# Designing a Nanobody Against a Copper(I)-Binding Protein

The target is the copper(I)-binding protein from Vibrionaceae.

Target sequence: MTSFKSFVAAIAFMVAPFVHAHGEFFIHDAYARATAPGAPNSAAFMVIDNQSKVLKRVVSASTPAAKRVELHEHAMVDGMMEMRQIAQILVPKGEQVTLKPGGLHVMLFDLTQPLKVGEHISLTLNTADGHSLTKKIPVKSVMAGMKHHGKEMHANHE

Starting nanobody, numbered sequentially along the chain: EVQLAESGGGLVEPGGSLRLSCAASGRTGGIESMGWGRQAPGKQRELVATIFFDGSTKYVDSVKGRFTISRDNAKNTVYLQMNSLKPEDTAVYYCNALYWGPSGPSENSWGQGTQVTVSS

Structure prediction before any mutation:
């Protein structure tokens, strides 16, 4: 959420790309969903940004925070929405792919510990060309950010 | 386990409105989304509106612009405002929750249903 201040800190980041220090494949706005105590699973969400000139294929992910990590999407099966594992996430050249609730996401199965707001976990994405991208991502409670902003509009009286 | 209780169904004339409510109780902490499915006689149940834990929503095309799903997190309740109702909206409407099960992948939970009848 402080991405714009990260743009100021990106002065060092921009120098690195000008030196051709890393590819053109990035993760933005990543988080893992905080869990209730005893919940065995969670998920991670992000924007995957492929600024390179080739198709990138994310084929697996891993984290010490979970015993099994899978790439998932939502699918309609017999009129019902289900989550199912997929073999890869395609990120076309020059494009971004958003992993979000109701869409593509990274499932974290059999968590080694509860995920608590304010903590970070390390998440690695692996691409078919053998590249790995590891990032520490925050654990967040997205429901806390909603603050009862459904369609129930209570204009402050007075 | 998540339990869902629907209310608000009824008989209405074409062009009318109804508001459905669904209260969730039990283990609600792993709910990814809540929503509404409907089943007309002799037809397959279909999801028509979904609200995810981040507040984003999805609708099937046949109800877009007429139905609005919303959520009150303090009450663990979702609502479906149904406007401009048509006879083809006649169905039993079921509250749905999609959540991460304790032993595996996602699970769907459904309420008992509430009848909506749009009669000309």
């Amino acid at each position: 959420m402080t991405s714009f201040k990260s743009f100021v800190a990106a002065i060092a980041f921009m120098v690195a790309p000008f030196v051709h220090a890393h590819g053109e494949f990035f993760i933005h706005d990543a988080y893992a969903r905080a869990t209730a105590p005893g919940a065995p699973n969670s998920a991670a969400f992000m924007v995957i940004d492929n600024q390179s000139k080739v198709l990138k294929r994310v084929v697996s992910a891993s984290t010490p925070a979970a015993k099994r990590v899978e790439l998932h999407e939502h699918a309609m099966v017999d009129g019902m929405m289900e989550m199912r594992q997929i073999a890869q996430i395609l990120v076309p050249k020059g494009e971004q792919v958003t992993l979000k609730p109701g869409g593509l996401h990274v499932m974290l199965f059999d968590l080694t510990q509860p995920l608590k707001v304010g903590e970070h976990i390390s998440l690695t994405l692996n691409t078919a060309d053998g590249h790995s991208l590891t990032k520490k991502i925050p654990v967040k409670s997205v429901m806390a950010g909603m603050k009862h902003h459904g369609k129930e509009m209570h204009a402050n009286h007075e | 386990e998540v339990q869902l209780a629907e209310s608000g169904g009824g008989l209405v004339e074409p062009g009318g409105s109804l508001r459905l409510s669904c209260a969730a109780s039990g283990r609600t902490g792993g709910i990814e989304s809540m929503g509404w499915g409907r089943q007309a006689p002799g037809k397959q149940r279909e999801l028509v509106a979904t609200i995810f834990f981040d507040g984003s929503t999805k609708y099937v095309d046949s109800v877009k612009g007429r139905f609005t799903i919303s959520r009150d997190n303090a009450k663990n309740t979702v609502y479906l405002q149904m406007n401009s109702l048509k006879p083809e909206d006649t169905a039993v409407y079921y509250c749905n929750a999609l959540y991460w099960g304790p032993s595996g992948p996602s699970e769907n939970s459904w309420g008992q249903g509430t009848q909506v009848t749009v009669s000309s």

The structures and the changes in binding described here were all computed by a model judging predicted interfaces; none was measured.

## Phenylalanine 53 to tryptophan, tryptophan 100 to tyrosine

With phenylalanine 53 to tryptophan and tryptophan 100 to tyrosine in place, the binder was predicted to outbind the parent sequence, and both substitutions were carried forward. Residue 53 lies in CDR2. Phe53 had packed against the target's Arg33, Phe45, Pro101 and Val142; Trp53 kept all four and added Tyr31. In CDR3, Trp100 had rested on Arg33, Asn41, Ala43, Met83 and Met107. Tyr100 instead packed on His72, Met83, Met107 and Phe109, and hydrogen-bonded to His72 and His105. The binder's Glu32 also gained a salt bridge with the target's Arg33. A broader aromatic at 53 and a hydroxyl at 100 plausibly both helped, but the two were not tested apart.

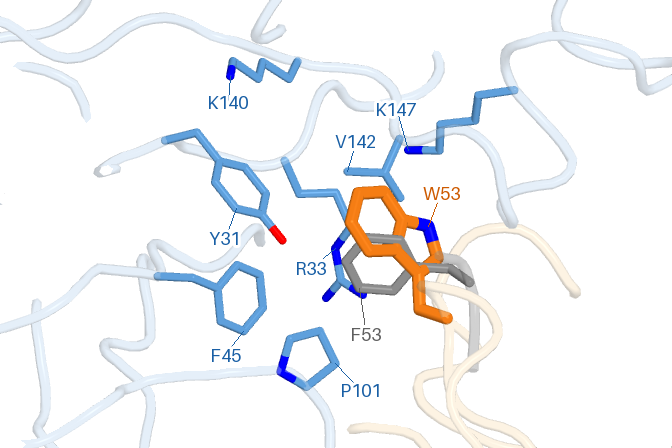
Close-up of phenylalanine 53 to tryptophan, with the old side chain in gray, the new one in orange, and target residues including Tyr31, Arg33, Phe45, Pro101 and Val142 in blue. The close-ups each come from a single predicted structure, whose polar contacts are dashed; the text goes by what most predictions agree on, which may be fewer bonds.

## Glycine 104 to aspartate, asparagine 108 to phenylalanine

The mutant carrying glycine 104 to aspartate and asparagine 108 to phenylalanine was predicted to bind the target far less avidly than the parent sequence, which therefore stayed as it was. Both positions are in CDR3. Gly104 had only grazed the target's Phe109, while Asn108 packed on Met80 and its side chain hydrogen-bonded to the backbone of Met81. The model gave no reliable placement for the mutant, so its new contacts cannot be read. One possible factor is that phenylalanine has no polar side-chain group to replace asparagine's hydrogen bond.

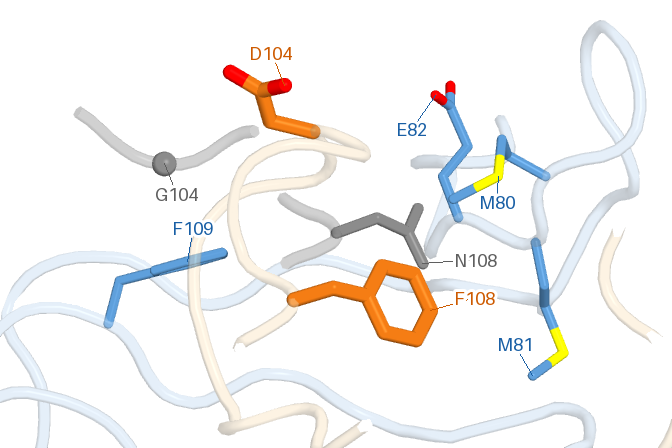
Close-up of asparagine 108 to phenylalanine and glycine 104 to aspartate, with the target's Met80, Met81, Glu82 and Phe109.

## Tryptophan 53 to alanine, leucine 98 to phenylalanine

With tryptophan 53 to alanine and leucine 98 to phenylalanine, the binder likely ranked far below the parent sequence, and neither substitution was kept. Of Trp53's five packing partners on the target, Ala53 held only Val142. In CDR3, Phe98 reached more of the surface than Leu98 had, adding His74 and Glu82 to Met81 and Met83. The binder also shifted in its predicted position, and Tyr100 lost its contacts with His72. Alanine is probably too small to fill the space tryptophan had occupied, although the change at 98 may have contributed to the loss.

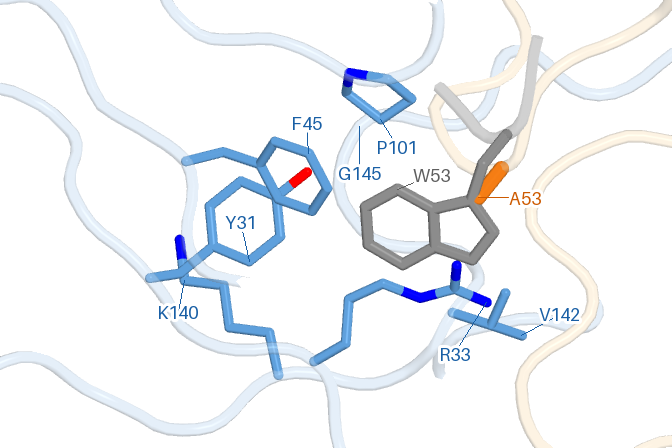
Close-up of tryptophan 53 to alanine, with target residues including Tyr31, Arg33, Phe45, Pro101 and Val142.

## Glycine 55 to leucine, tyrosine 99 to glycine

For the mutant with glycine 55 to leucine and tyrosine 99 to glycine, the predicted affinity showed a gain, and it became the new parent sequence. In CDR2, Gly55 had brushed the target's Ala144; Leu55 made light contact with Met143 and Met146 instead. In CDR3, residue 99 touched Met83 only lightly, both as tyrosine and as glycine. A greasy side chain near two methionines is a reasonable source of the gain, but such faint contacts do not settle the matter, nor do they show what removing the tyrosine did.

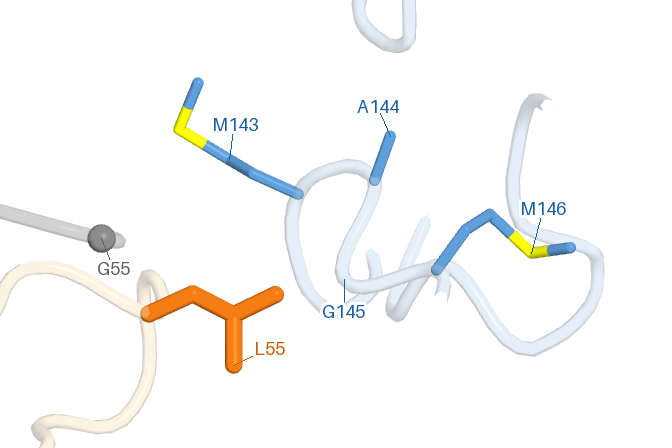
Close-up of glycine 55 to leucine, with the target's Met143, Ala144, Gly145 and Met146.

## Glycine 29 to glutamine, glycine 30 to valine

With glycine 29 to glutamine and glycine 30 to valine in place, the binder appeared, by prediction, to roughly match the parent sequence, which was left unchanged. Neither CDR1 glycine had made a steady contact. In the mutant, Gln29 packed on the target's Ala39 and Val30 on Pro40. Elsewhere, the backbone hydrogen bond from the binder's Ser103 to the target's Arg68 disappeared. The new contacts may have been offset by that loss.

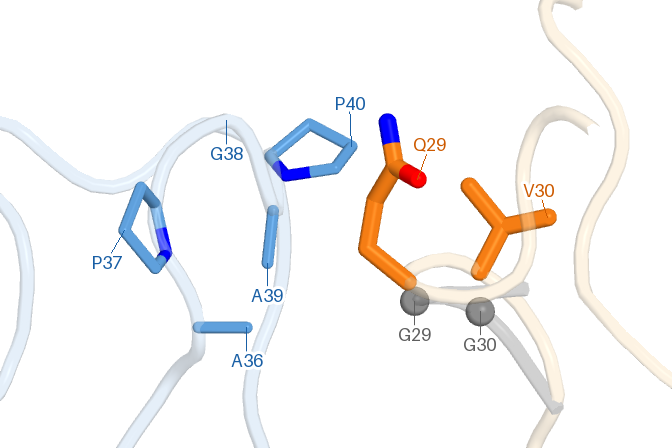
Close-up of glycine 29 to glutamine and glycine 30 to valine, with the target's Ala36, Pro37, Gly38, Ala39 and Pro40.

## Tryptophan 53 to tyrosine, glycine 99 to leucine

The mutant with tryptophan 53 to tyrosine and glycine 99 to leucine was predicted to bind the target less avidly than the parent sequence, and it was set aside. Trp53 had by now packed on the target's Tyr31, Arg33, Pro101, Ser141 and Val142. Tyr53 kept Arg33, Pro101 and Val142 but lost the other two. Leu99 touched Met83 as lightly as Gly99 had. Tyrosine's smaller ring system probably covered less of the surface, though the substitution at 99 cannot be ruled out as a contributor.

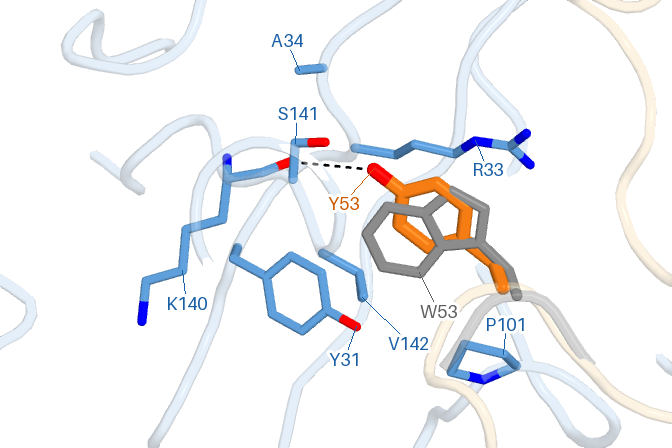
Close-up of tryptophan 53 to tyrosine, with target residues including Tyr31, Arg33, Pro101, Ser141 and Val142.

## Tryptophan 53 to phenylalanine, leucine 98 to methionine

With tryptophan 53 to phenylalanine and leucine 98 to methionine, the binder likely ranked far below the parent sequence, which again stood. Phe53 packed on the target's Arg33, Phe45, Pro101 and Val142, giving up Tyr31 and Ser141. Met98 kept Met81 and Met83 but lost Glu82. The binder's position shifted, and new backbone hydrogen bonds from Ile31 to Arg33 and between Leu47 and Gly79 did not rescue the prediction. The smaller aromatic at 53 is a likely contributor, but the shares of the two substitutions remain unknown.

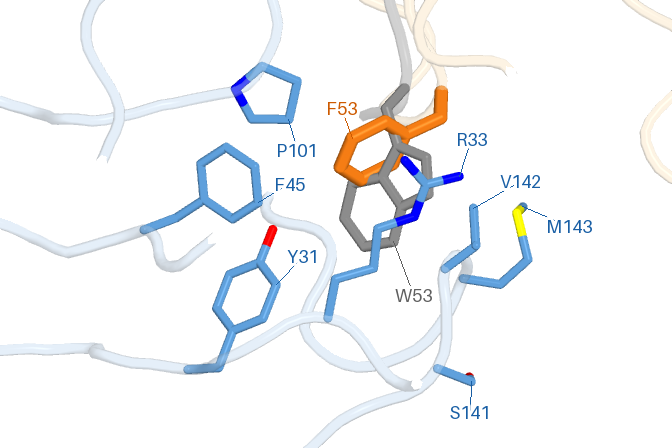
Close-up of tryptophan 53 to phenylalanine, with target residues including Tyr31, Arg33, Phe45, Pro101, Ser141 and Val142.

## Leucine 55 to glycine, tyrosine 100 to phenylalanine

For the mutant with leucine 55 to glycine and tyrosine 100 to phenylalanine, the predicted affinity showed a loss, so the parent sequence was retained. Gly55 gave up the light contacts with Met143 and Met146. Phe100 lost both histidine hydrogen bonds and, as the binder shifted, packed on the target's Ser42, Ala43, Met83 and Met107. Phenylalanine lacks tyrosine's hydroxyl, which fits the missing hydrogen bonds, but the change at 55 may also have weakened the prediction.

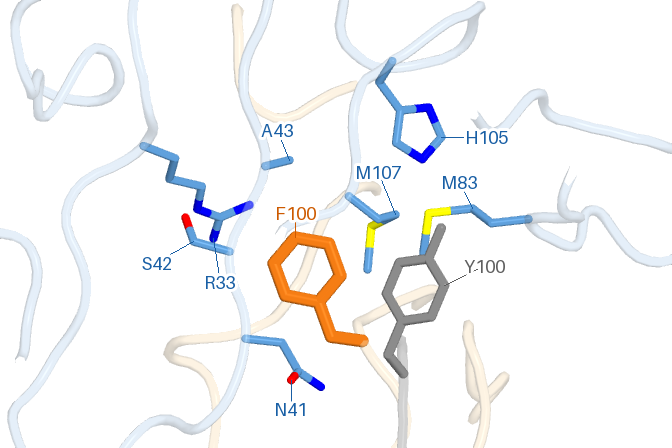
Close-up of tyrosine 100 to phenylalanine, with target residues including Ser42, Ala43, Met83, His105 and Met107.

## Tyrosine 100 to phenylalanine, proline 102 to leucine

With tyrosine 100 to phenylalanine and proline 102 to leucine in place, the binder was predicted to underperform the parent sequence, and nothing was carried forward. Phe100 again lost its hydrogen bonds to His72 and His105, this time packing on the target's Asn41, Ser42, Met83 and Met107. Residue 102, also in CDR3, moved from faint contact with Asn41 and Asp110 to faint contact with Pro40. The missing hydroxyl is again a plausible reason, now seen with a different partner substitution.

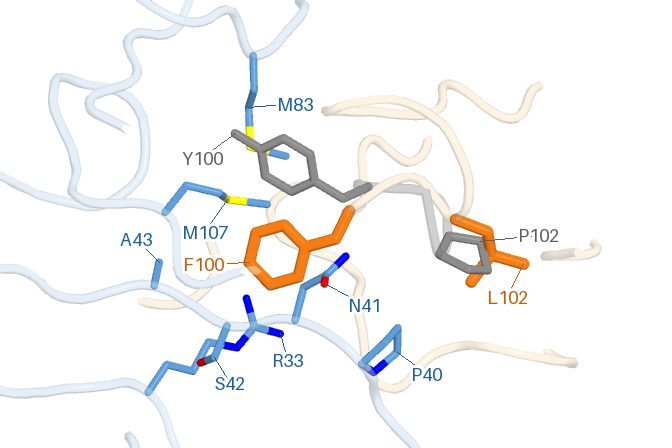
Close-up of tyrosine 100 to phenylalanine and proline 102 to leucine, with target residues including Pro40, Asn41, Ser42, Met83 and Met107.

## Tryptophan 53 to phenylalanine, tyrosine 100 to lysine

The mutant with tryptophan 53 to phenylalanine and tyrosine 100 to lysine was predicted to bind the target far less avidly than the parent sequence, which remained in place. Phe53 once more lost Tyr31 and Ser141 while touching Phe45. Lys100 still packed on His72, Met83, Met107 and Phe109, and its side chain hydrogen-bonded to the backbone of Met83, but the bonds to the two histidines were gone. Lysine's flexible, charged chain is probably a poor stand-in for an aromatic ring here, though both positions had changed.

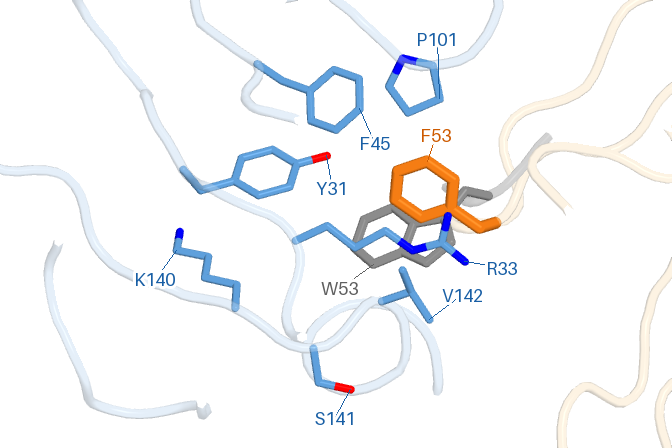
Close-up of tryptophan 53 to phenylalanine, with target residues including Tyr31, Arg33, Phe45, Pro101, Ser141 and Val142.

## Phenylalanine 52 to leucine, tyrosine 100 to threonine

With phenylalanine 52 to leucine and tyrosine 100 to threonine, the binder likely ranked far below the parent sequence, and both substitutions were dropped. In CDR2, Leu52 kept Phe52's packing on the target's Pro101 and Gly102 but lost Met81. Thr100 replaced all of Tyr100's contacts with a single hydrogen bond to Asn41. Threonine is polar but small, and probably could not span the area the tyrosine had covered; how much the leucine cost is unclear.

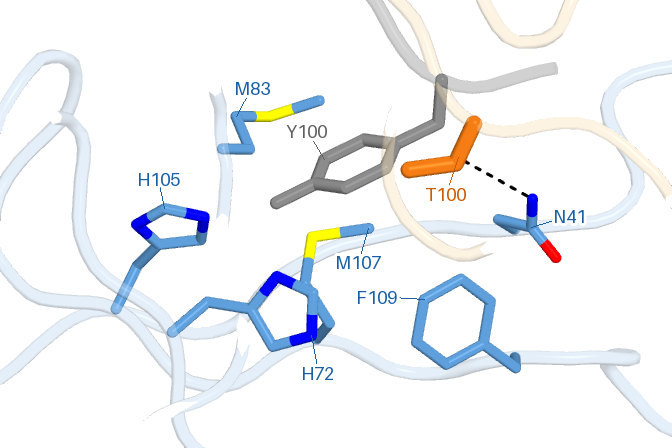
Close-up of tyrosine 100 to threonine, with the target's Asn41, His72, Met83, His105, Met107 and Phe109.

## Tyrosine 100 to asparagine, glycine 101 to serine

For the mutant with tyrosine 100 to asparagine and glycine 101 to serine, the predicted affinity showed a large loss, leaving the parent sequence unchanged. Asn100 still packed on the target's Met83, Met107 and Phe109, but lost His72 and both histidine hydrogen bonds. Ser101 formed a backbone hydrogen bond to Asn41 where Gly101 had made only slight contact. Asparagine is polar but has no aromatic ring, which may explain part of the loss. New contacts from the binder's Pro102 and Asn108 did not make up for it.

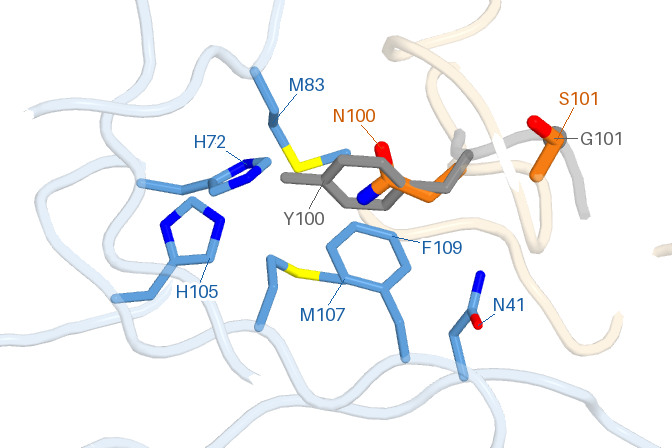
Close-up of tyrosine 100 to asparagine and glycine 101 to serine, with the target's Asn41, His72, Met83, His105, Met107 and Phe109.

## Tyrosine 100 to threonine, asparagine 108 to leucine

With tyrosine 100 to threonine and asparagine 108 to leucine in place, the binder was predicted to underperform the parent sequence by a wide margin, and it was not adopted. The parent had Tyr100 bonded to the two histidines and Asn108's side chain bonded to the backbone of the target's Met81. The mutant could not be placed with confidence, so no replacement contacts can be described. Leucine cannot offer a side-chain hydrogen bond, and threonine is much smaller than tyrosine; either could have contributed.

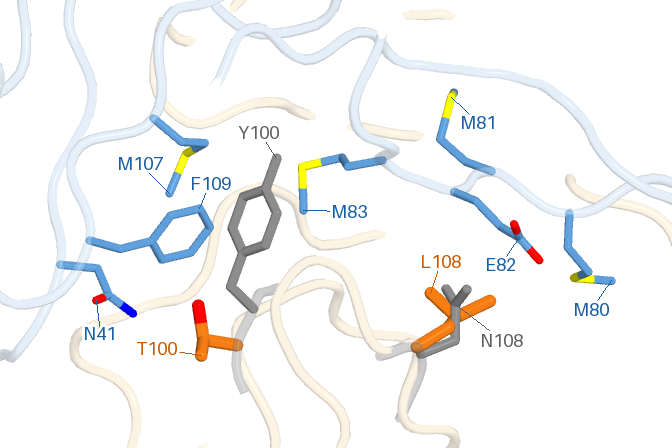
Close-up of tyrosine 100 to threonine and asparagine 108 to leucine, laid onto the earlier design's pose, with target residues including Asn41, Met80, Met81, Met83 and Met107.

## Glycine 30 to valine, proline 105 to lysine

The mutant with glycine 30 to valine and proline 105 to lysine was predicted to bind the target more avidly than the parent sequence, and both substitutions were carried forward. Val30 packed on the target's Pro40, as it had beside Gln29. In CDR3, residue 105 had no steady contact as either proline or lysine. Leu98 lost Glu82, and Ser103 lost its backbone hydrogen bond to Arg68. Valine's greasy contact with proline may have helped, but the contacts do not fully explain the gain, and lysine's part is unknown.

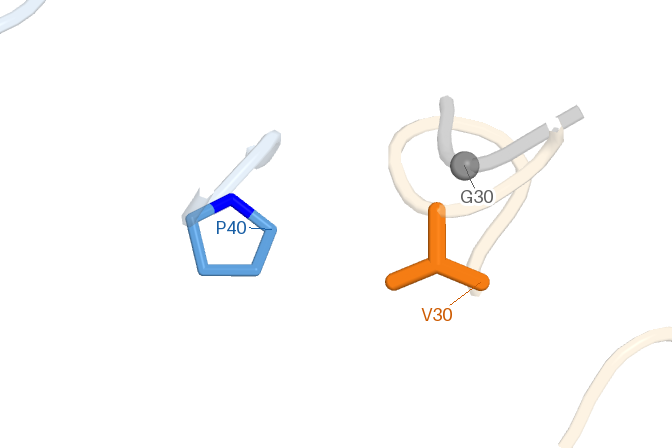
Close-up of glycine 30 to valine, with the target's Pro40.

## Leucine 55 to valine, serine 106 to glutamate

With leucine 55 to valine and serine 106 to glutamate, the binder likely ranked far below the parent sequence, which was kept. Val55 lost Leu55's light contacts with the target's Val142 and Met146. In CDR3, Ser106 had packed on Glu82 and Met83, with a side-chain hydrogen bond to the backbone of Met83. Glu106 kept that bond but lost the packing, and Asn108's bond to Met81 vanished too. Repulsion between Glu106 and the target's Glu82, both negatively charged, is a plausible cause, though not isolated from the change at 55.

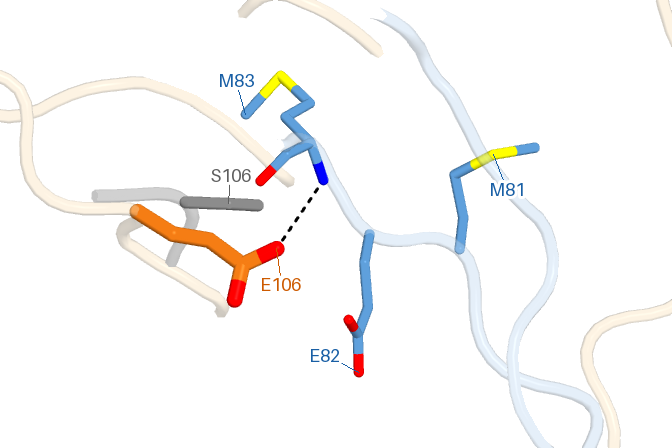
Close-up of serine 106 to glutamate, with the target's Met81, Glu82 and Met83.

## The final design

The best design overall was the parent sequence left standing after the last trial, carrying Val30, Trp53, Leu55, Gly99, Tyr100 and Lys105. It was predicted to bind far better than the starting nanobody.

Final nanobody: EVQLAESGGGLVEPGGSLRLSCAASGRTGVIESMGWGRQAPGKQRELVATIFWDLSTKYVDSVKGRFTISRDNAKNTVYLQMNSLKPEDTAVYYCNALGYGPSGKSENSWGQGTQVTVSS

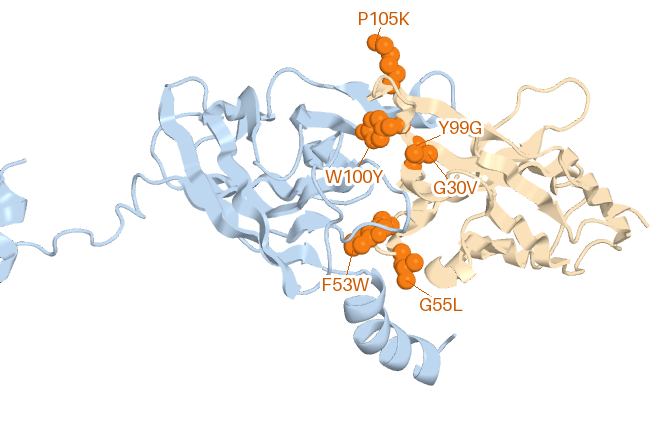
The whole final complex, with the target in pale blue, the binder in pale orange, and the side chains that differ from the start as orange spheres.

## What this target wants from a binder

The predictions favor a large aromatic at binder position 53, above all tryptophan, lying over the target's Tyr31, Arg33, Pro101, Ser141 and Val142. Alanine, tyrosine and phenylalanine all appeared in mutants that lost ground, though always with a second substitution.

At position 100 they favor tyrosine, which combines an aromatic ring with hydrogen bonds to His72 and His105. Phenylalanine, lysine, threonine and asparagine each lost those bonds or could not be placed reliably, and every mutant carrying them fared worse.

Around these two, the favored pattern is Phe52 on Met81, Pro101 and Gly102, Leu98 on the methionine patch, and Asn108 bonded to the backbone of Met81. Glu32, never varied, formed a salt bridge with Arg33. Small greasy residues at 30 and 55 were present in the gains, but their own contributions remain uncertain.

The predictions advise against shrinking position 53, removing the ring or hydroxyl at 100, replacing Asn108 with a greasy residue, or placing a negative charge at 106 near the target's Glu82. The last two cautions are more tentative, because those changes were never tested alone.